Student: The target is a helix-turn-helix transcriptional regulator from an Acidobacteriota bacterium.

Target sequence: MKHIQDYYAALLGEFEQVVLLSLLRLGNGTFGAAIRRDIQERIGRELPVSVVYVTLTRMEKKGFVKSYVGEPTKKRGGRRRRHYLIDTPGEHALGRSYRALRRMSEGLEDRLALL

Starting minibinder: MSYEKLKKIAKKLFEKDPKKVEKLVKEFAGEDVPAETLENIQMDEESLENFLAELIFYAAKNKKYDIVELFFKIAQ

Computed backbone of the complex, before any changes:
Amino acid sequence: MKHIQDYYAALLGEFEQVVLLSLLRLGNGTFGAAIRRDIQERIGRELPVSVVYVTLTRMEKKGFVKSYVGEPTKKRGGRRRRHYLIDTPGEHALGRSYRALRRMSEGLEDRLALL
Amino acid sequence: MSYEKLKKIAKKLFEKDPKKVEKLVKEFAGEDVPAETLENIQMDEESLENFLAELIFYAAKNKKYDIVELFFKIAQ
Repeated sequence: MKHIQDYYAALLGEFEQVVLLSLLRLGNGTFGAAIRRDIQERIGRELPVSVVYVTLTRMEKKGFVKSYVGEPTKKRGGRRRRHYLIDTPGEHALGRSYRALRRMSEGLEDRLALL
Repeated sequence: MSYEKLKKIAKKLFEKDPKKVEKLVKEFAGEDVPAETLENIQMDEESLENFLAELIFYAAKNKKYDIVELFFKIAQ
């Protein structure tokens, strides 16, 4: 019972998984614009800026993501930018969600490739 | 009007008067987007430029030409 509840309670929404995958790919210390560009490039469609940032804020409140304000740079006129990184609880939640989907897909790979 | 042209306009708006742009974004989008989210968007220049382009596109699509005209006047 406890093991099953932990499993289901840790599953991520589809877009949360997409954002966390982007954070994992880009590495720690990336920023919202880079995350949005990465997702748009890989999924092949435009994303509203606000959707990306709302999702990041929600995941930070859940403990899946952390953020910090970076150092000013000459290039940006001294402006500071918020940087994001996946946190350990987020990594664990992402792994559980990925494995769940992979197990459910076993044996269907050829059919899924034709869709 | 192309999205890339709207991005150039948004960039010009921000360069001209960043504080006024930040105020207008909050007034125009503030009821639809949480305040914390708007603050985070505004900290990232590229995100803010894209967001402004989205707002201008939305205003034009909904025939709010007085709002579109205001943004263009600021950019000049």

Tutor: All structures and outcomes here are computed predictions, untested by experiment.

Student: Binder Tyr3 grazes the target, Thr37 rests on target Tyr53 and Val54, and binder Asp44 hydrogen-bonds to the target's Tyr53 and Ala33 backbone. Is it true that Tyr3Lys, Thr37Ile and Asp44Tyr would leave binding unaffected?

Tutor: No, predicted binding drops sharply, with no reliable pose. Bulky tyrosine may disrupt aspartate's hydrogen bonds, though any of the changes could be responsible.

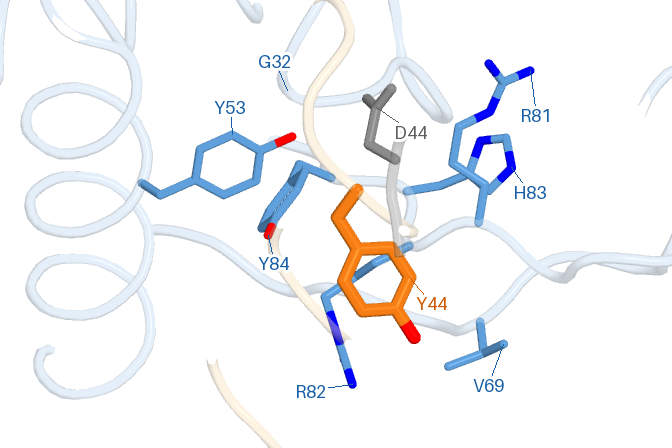
Asp44Tyr is overlaid on the earlier pose near target Tyr53 and Arg81, with the old side chain gray, the new orange and target residues blue. Each close-up shows one of several predicted models, with close polar atoms joined by dashes; the discussion ignores those that don't recur across predictions.

Student: Binder Ile41 lies against target Val49 and Tyr53. I'm curious whether Ile41Leu with Asp44Ser holds the target more firmly than the running best does.

Tutor: No, much less firmly in the prediction, which finds no convincing placement. Leucine's different branching or serine's shorter reach might spoil the fit.

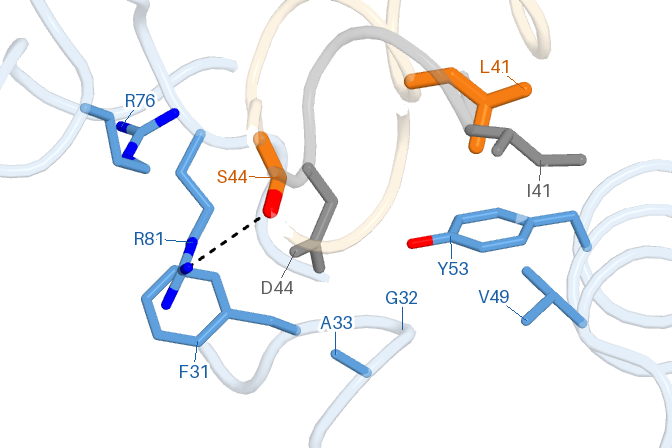
Asp44Ser and Ile41Leu appear with target Ala33, Val49 and Tyr53.

Student: Binder Glu22 only brushes target Arg79. How is the favourability of binding affected by Glu22Arg with Ile41Val?

Tutor: It is predicted to fall steeply, leaving the pose uncertain. Valine may underfill the hydrophobic contact, or arginine may repel target Arg79.

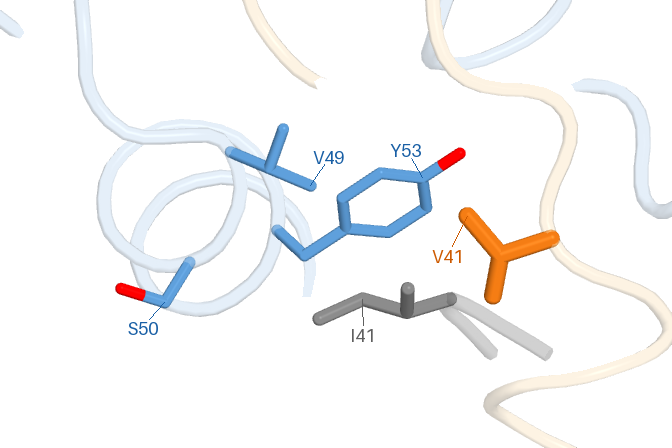
Ile41Val is overlaid on the earlier pose beside target Val49 and Tyr53.

Student: Binder Glu45 skims target Arg76, and binder Glu46 salt-bridges target Arg37. How would binding shift with Glu45Ala and Glu46Asp?

Tutor: It would likely weaken greatly; no dependable complex is predicted. Aspartate keeps the charge but may be too short for the bridge.

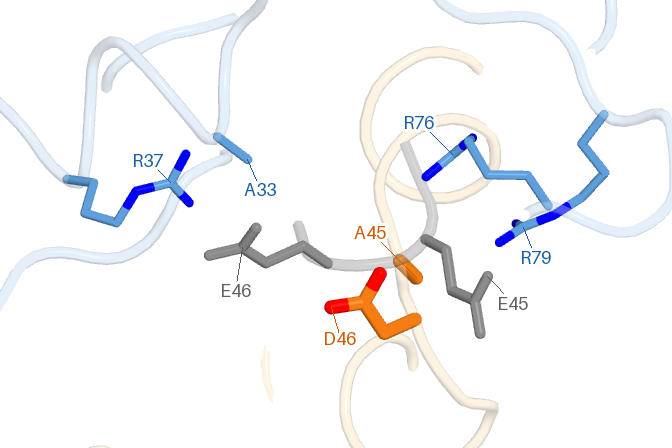
Glu46Asp and Glu45Ala appear with target Arg37 and Arg76.

Student: Binder Phe28 has no lasting target contact, while Asn50 leans on target Arg36. Assess whether Phe28Gln with Asn50Ile damages binding.

Tutor: It doesn't; predicted binding improves, making this mutant the running best. In a shifted pose, Gln28 meets target Pro48 and hydrogen-bonds to target Ser50, while Ile50 touches target Arg36 and Val49. The new polar bond, the added hydrophobic packing or both could help.

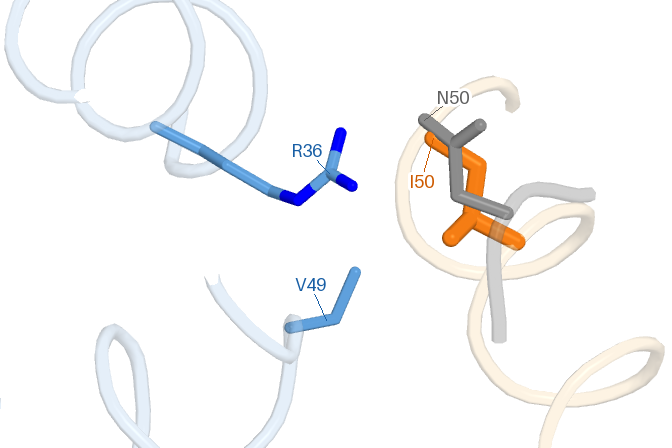
Asn50Ile appears with target Arg36 and Val49.

Student: Binder Ala29 now contacts target Val51 and Val54, and binder Glu54 hydrogen-bonds to the target's Val49 backbone. Would I regret ordering Ala29Met with Glu54Arg?

Tutor: Probably; predicted binding gets far worse, without a trustworthy pose. Arginine's side chain cannot accept that hydrogen bond, and methionine may crowd the valines.

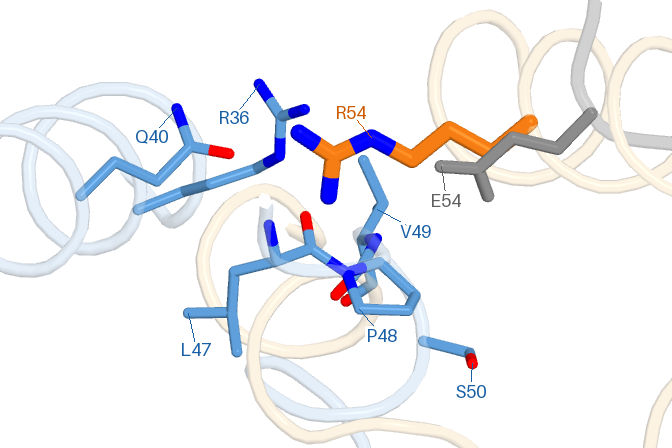
Glu54Arg is overlaid on the earlier pose near target Arg36 and Val49.

Student: Binder Tyr3 touches target Arg79 and Arg81, while binder Glu45 and Glu46 salt-bridge target Arg79 and Arg37 respectively. Is it true that Tyr3Phe, Glu45Gln and Glu46Ile would leave binding unaffected?

Tutor: No, computed binding drops heavily, and placement is unresolved. Removing acids that face arginines is a plausible cause.

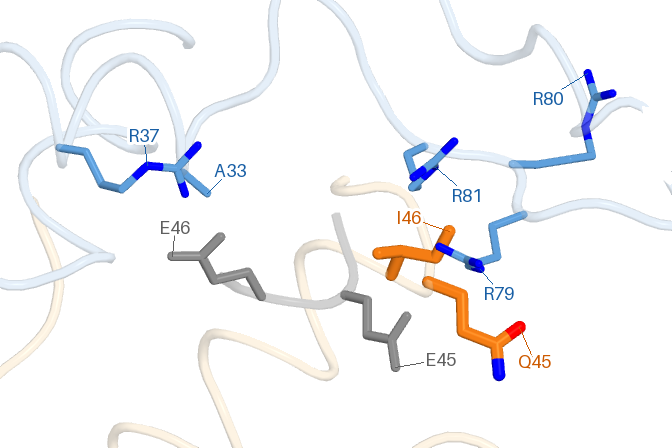
Glu46Ile and Glu45Gln are overlaid on the earlier pose near target Arg37 and Arg79.

Student: Binder Val25 sits against target Ser50. Does Val25Trp with Glu54Arg hold the target more firmly than the running best?

Tutor: No, far less firmly, as modelled. The binder sits differently: Trp25 makes no stable contact, and Arg54 pairs with target Glu60 but approaches positively charged target Lys61 and Arg82. Losing the backbone bond may hurt both Arg54 mutants.

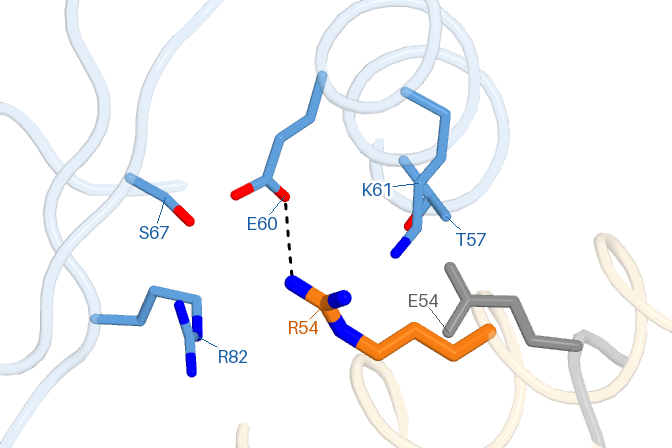
Glu54Arg appears near target Glu60, Lys61 and Arg82, with the old binder overlaid on the new pose.

Student: Binder Val68 has no persistent target contact. How is the favourability of binding affected by Val68Ile plus Glu54Asp, which shortens the backbone-bonding acid?

Tutor: It goes up in the prediction, and both changes carry forward. Asp54 keeps the bond and touches target Pro48; Ile68 gains no steady partner. The pose shifts, bringing binder Pro34 onto target Val54, Thr57 and Arg58, which may explain the gain.

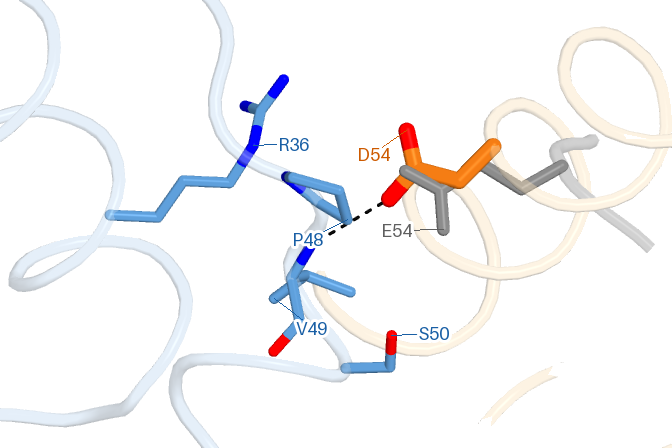
Glu54Asp appears with target Pro48 and Val49.

Student: Binder Ile41 now nestles against target Ser50 and Tyr53. How would binding shift with Ile41Asp and the reversal Asp54Glu?

Tutor: It is expected to weaken greatly. Asp41 trades that packing for a backbone hydrogen bond with target Arg82, while Glu54 still bonds to target Val49. Putting a charge in a hydrophobic contact seems the likelier problem.

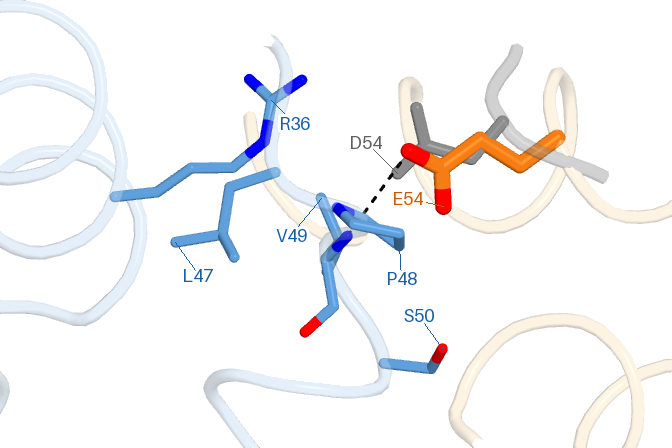
Asp54Glu appears with target Arg36, Pro48 and Val49.

Student: Binder Thr37 contacts target Tyr53 and Val54, and binder Phe51 covers target Val49 and Ser50. Assess whether Thr37Asn with Phe51His damages binding.

Tutor: It does; predicted binding suffers badly. In a different pose, Asn37 loses steady contact, while His51 touches target Ala33 and Val49 and hydrogen-bonds to target Tyr53. More polar side chains may suit this largely nonpolar patch poorly.

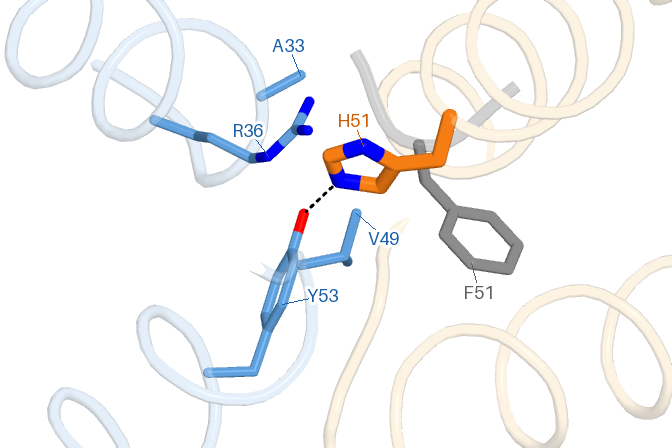
Phe51His appears near target Ala33, Val49 and Tyr53, with the old binder overlaid on the new pose.

Student: Binder Glu46 bridges target Arg37 and Arg81, and binder Ser47 hydrogen-bonds to target Tyr53. Would I regret ordering Glu46Ala with Ser47Gly?

Tutor: Probably; modelled binding gets much worse. Both replacements merely graze the target. The lost bridges and hydroxyl bond apparently outweigh binder Asp44 regaining its original hydrogen bonds.

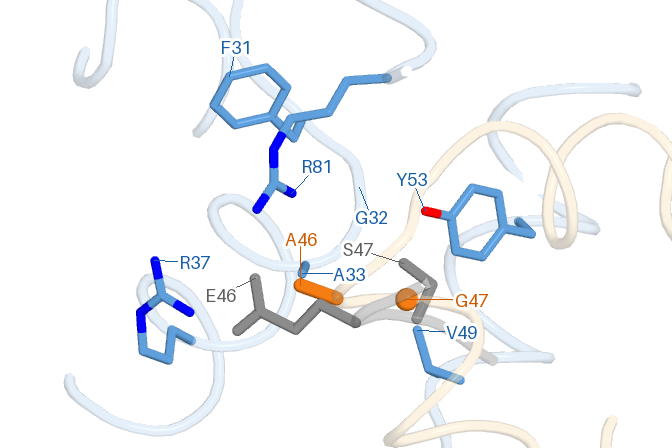
Ser47Gly and Glu46Ala appear with target Arg37, Tyr53 and Arg81.

Student: Binder Asn40 hydrogen-bonds to target Thr57 and Arg82, and binder Glu45 now just brushes target Arg79. Is it true that Asn40His, Glu45Lys and Glu46Lys would leave binding unaffected?

Tutor: No, predicted binding plunges, with no credible pose. The target's arginines probably repel the lysines, and histidine may not reproduce asparagine's bonds.

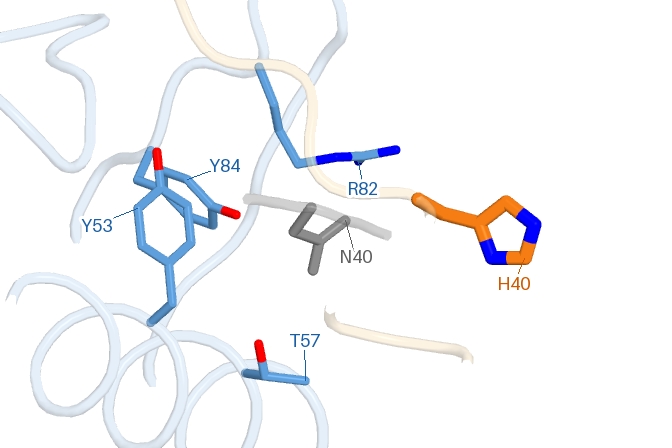
Asn40His is overlaid on the earlier pose near target Tyr53, Thr57 and Arg82.

Student: The binder's loop residue Pro34 touches target Val54, Thr57, Arg58 and Lys61. Does Pro34Ser with Glu46Val hold the target more firmly than the running best?

Tutor: No, far less firmly by prediction, and the arrangement is uncertain. Valine cannot form salt bridges, and serine may loosen the loop.

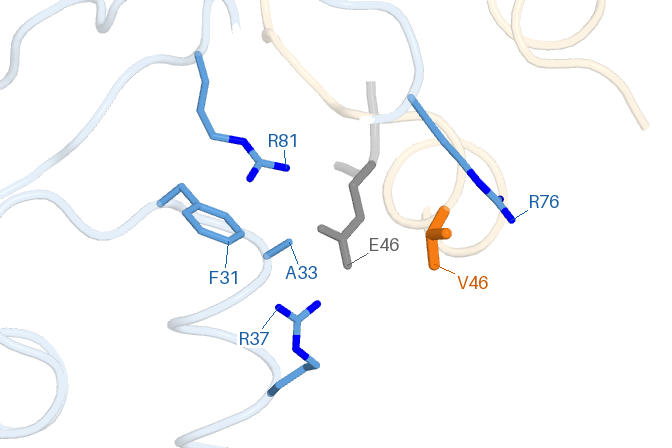
Glu46Val is overlaid on the earlier pose near target Arg37 and Arg81.

Student: Binder Asp32 scarcely reaches target Val54. How is the favourability of binding affected by Asp32Glu, Glu45Arg and Ser47Arg?

Tutor: The computed favourability falls sharply, without a settled pose. Arginine may be too large for serine's place against target Tyr53, and adds positive charge near an already positive surface.

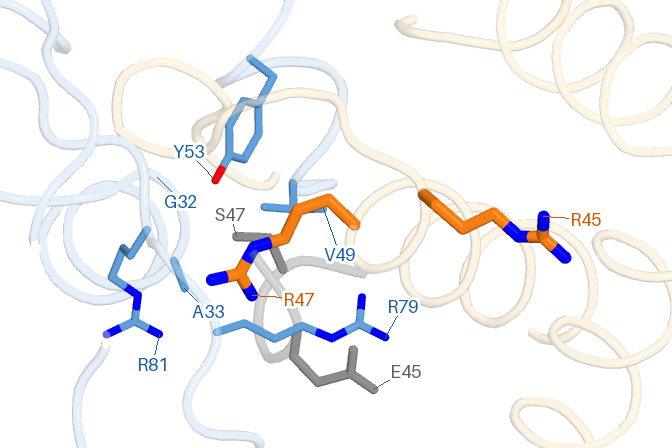
Ser47Arg and Glu45Arg are overlaid on the earlier pose near target Tyr53, Arg79 and Arg81.

Student: Binder Glu27 and Ile74 lack steady target contacts, while Asp54 meets target Pro48 and Val49. How would binding shift with Glu27Asp, Asp54Glu and Ile74Glu?

Tutor: It is predicted to strengthen, so this mutant becomes the running best. Glu54 keeps those contacts and salt-bridges target Arg36, while binder Thr37 gains a hydrogen bond to target Thr57. Glutamate's longer reach may help, although binder Asp27 and Glu74, still without stable contacts, could contribute indirectly.

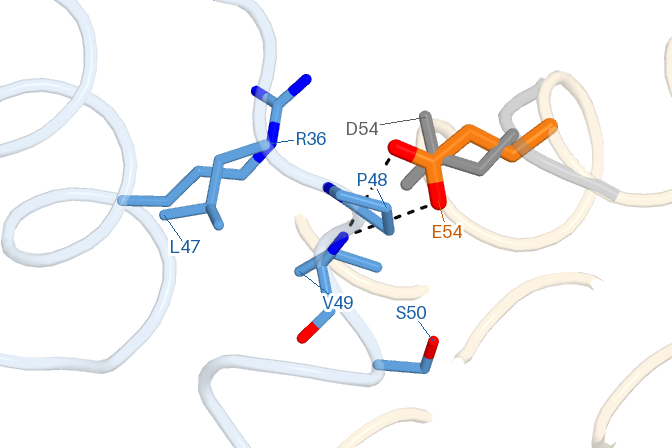
Asp54Glu is shown beside target Arg36, Pro48 and Val49.

Student: Binder Asp44 now salt-bridges target Arg81, and binder Phe51 still covers target Val49 and Ser50. Assess whether Asp44Ile with Phe51Leu damages binding.

Tutor: It does; predicted binding suffers severely, and no reliable complex emerges. Losing the charge pair, the ring's broad surface or both could explain it.

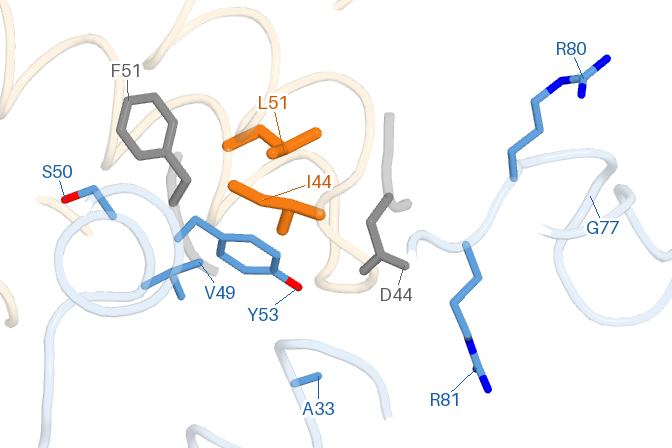
Asp44Ile and Phe51Leu appear with target Val49, Ser50 and Arg81.

Student: Which design is best overall?

Tutor: The one carrying Glu27Asp, Phe28Gln, Asn50Ile, Val68Ile and Ile74Glu, with position 54 back to glutamate. It is predicted to bind far better than the start, through a confidently modelled interface.

Final sequence: MSYEKLKKIAKKLFEKDPKKVEKLVKDQAGEDVPAETLENIQMDEESLEIFLAELIFYAAKNKKYDIIELFFKEAQ

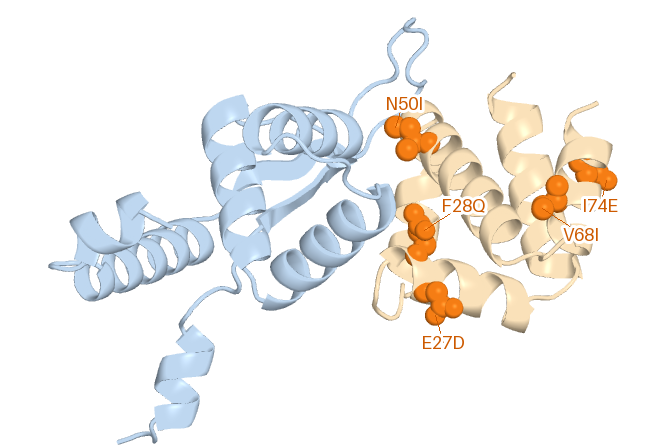
The final complex shows the target in pale blue and the binder in pale orange, with side chains differing from the start as orange spheres.

Student: What does this target want from a binder?

Tutor: The predictions favor close packing bordered by acids. Binder Thr37 and hydrophobic Ile41, Ile50 and Phe51 cover the patch around target Val49, Tyr53 and Val54. Compact polar residues supply hydrogen bonds: binder Ser47 to target Tyr53, and binder Asn40 to target Arg82.

Among the binder's acids, Asp44 pairs with target Arg81, and Glu46 with target Arg37 and Arg81. Either acid at binder position 54 can bond to the target's Val49 backbone, and glutamate can also reach target Arg36.

The predictions disfavor positive charges facing those arginines, replacing Asp44 or Glu46, bulk at position 47, and reshaping Ile41 or Phe51 or making them polar. Every mutant combines changes, so each single-position preference remains an inference.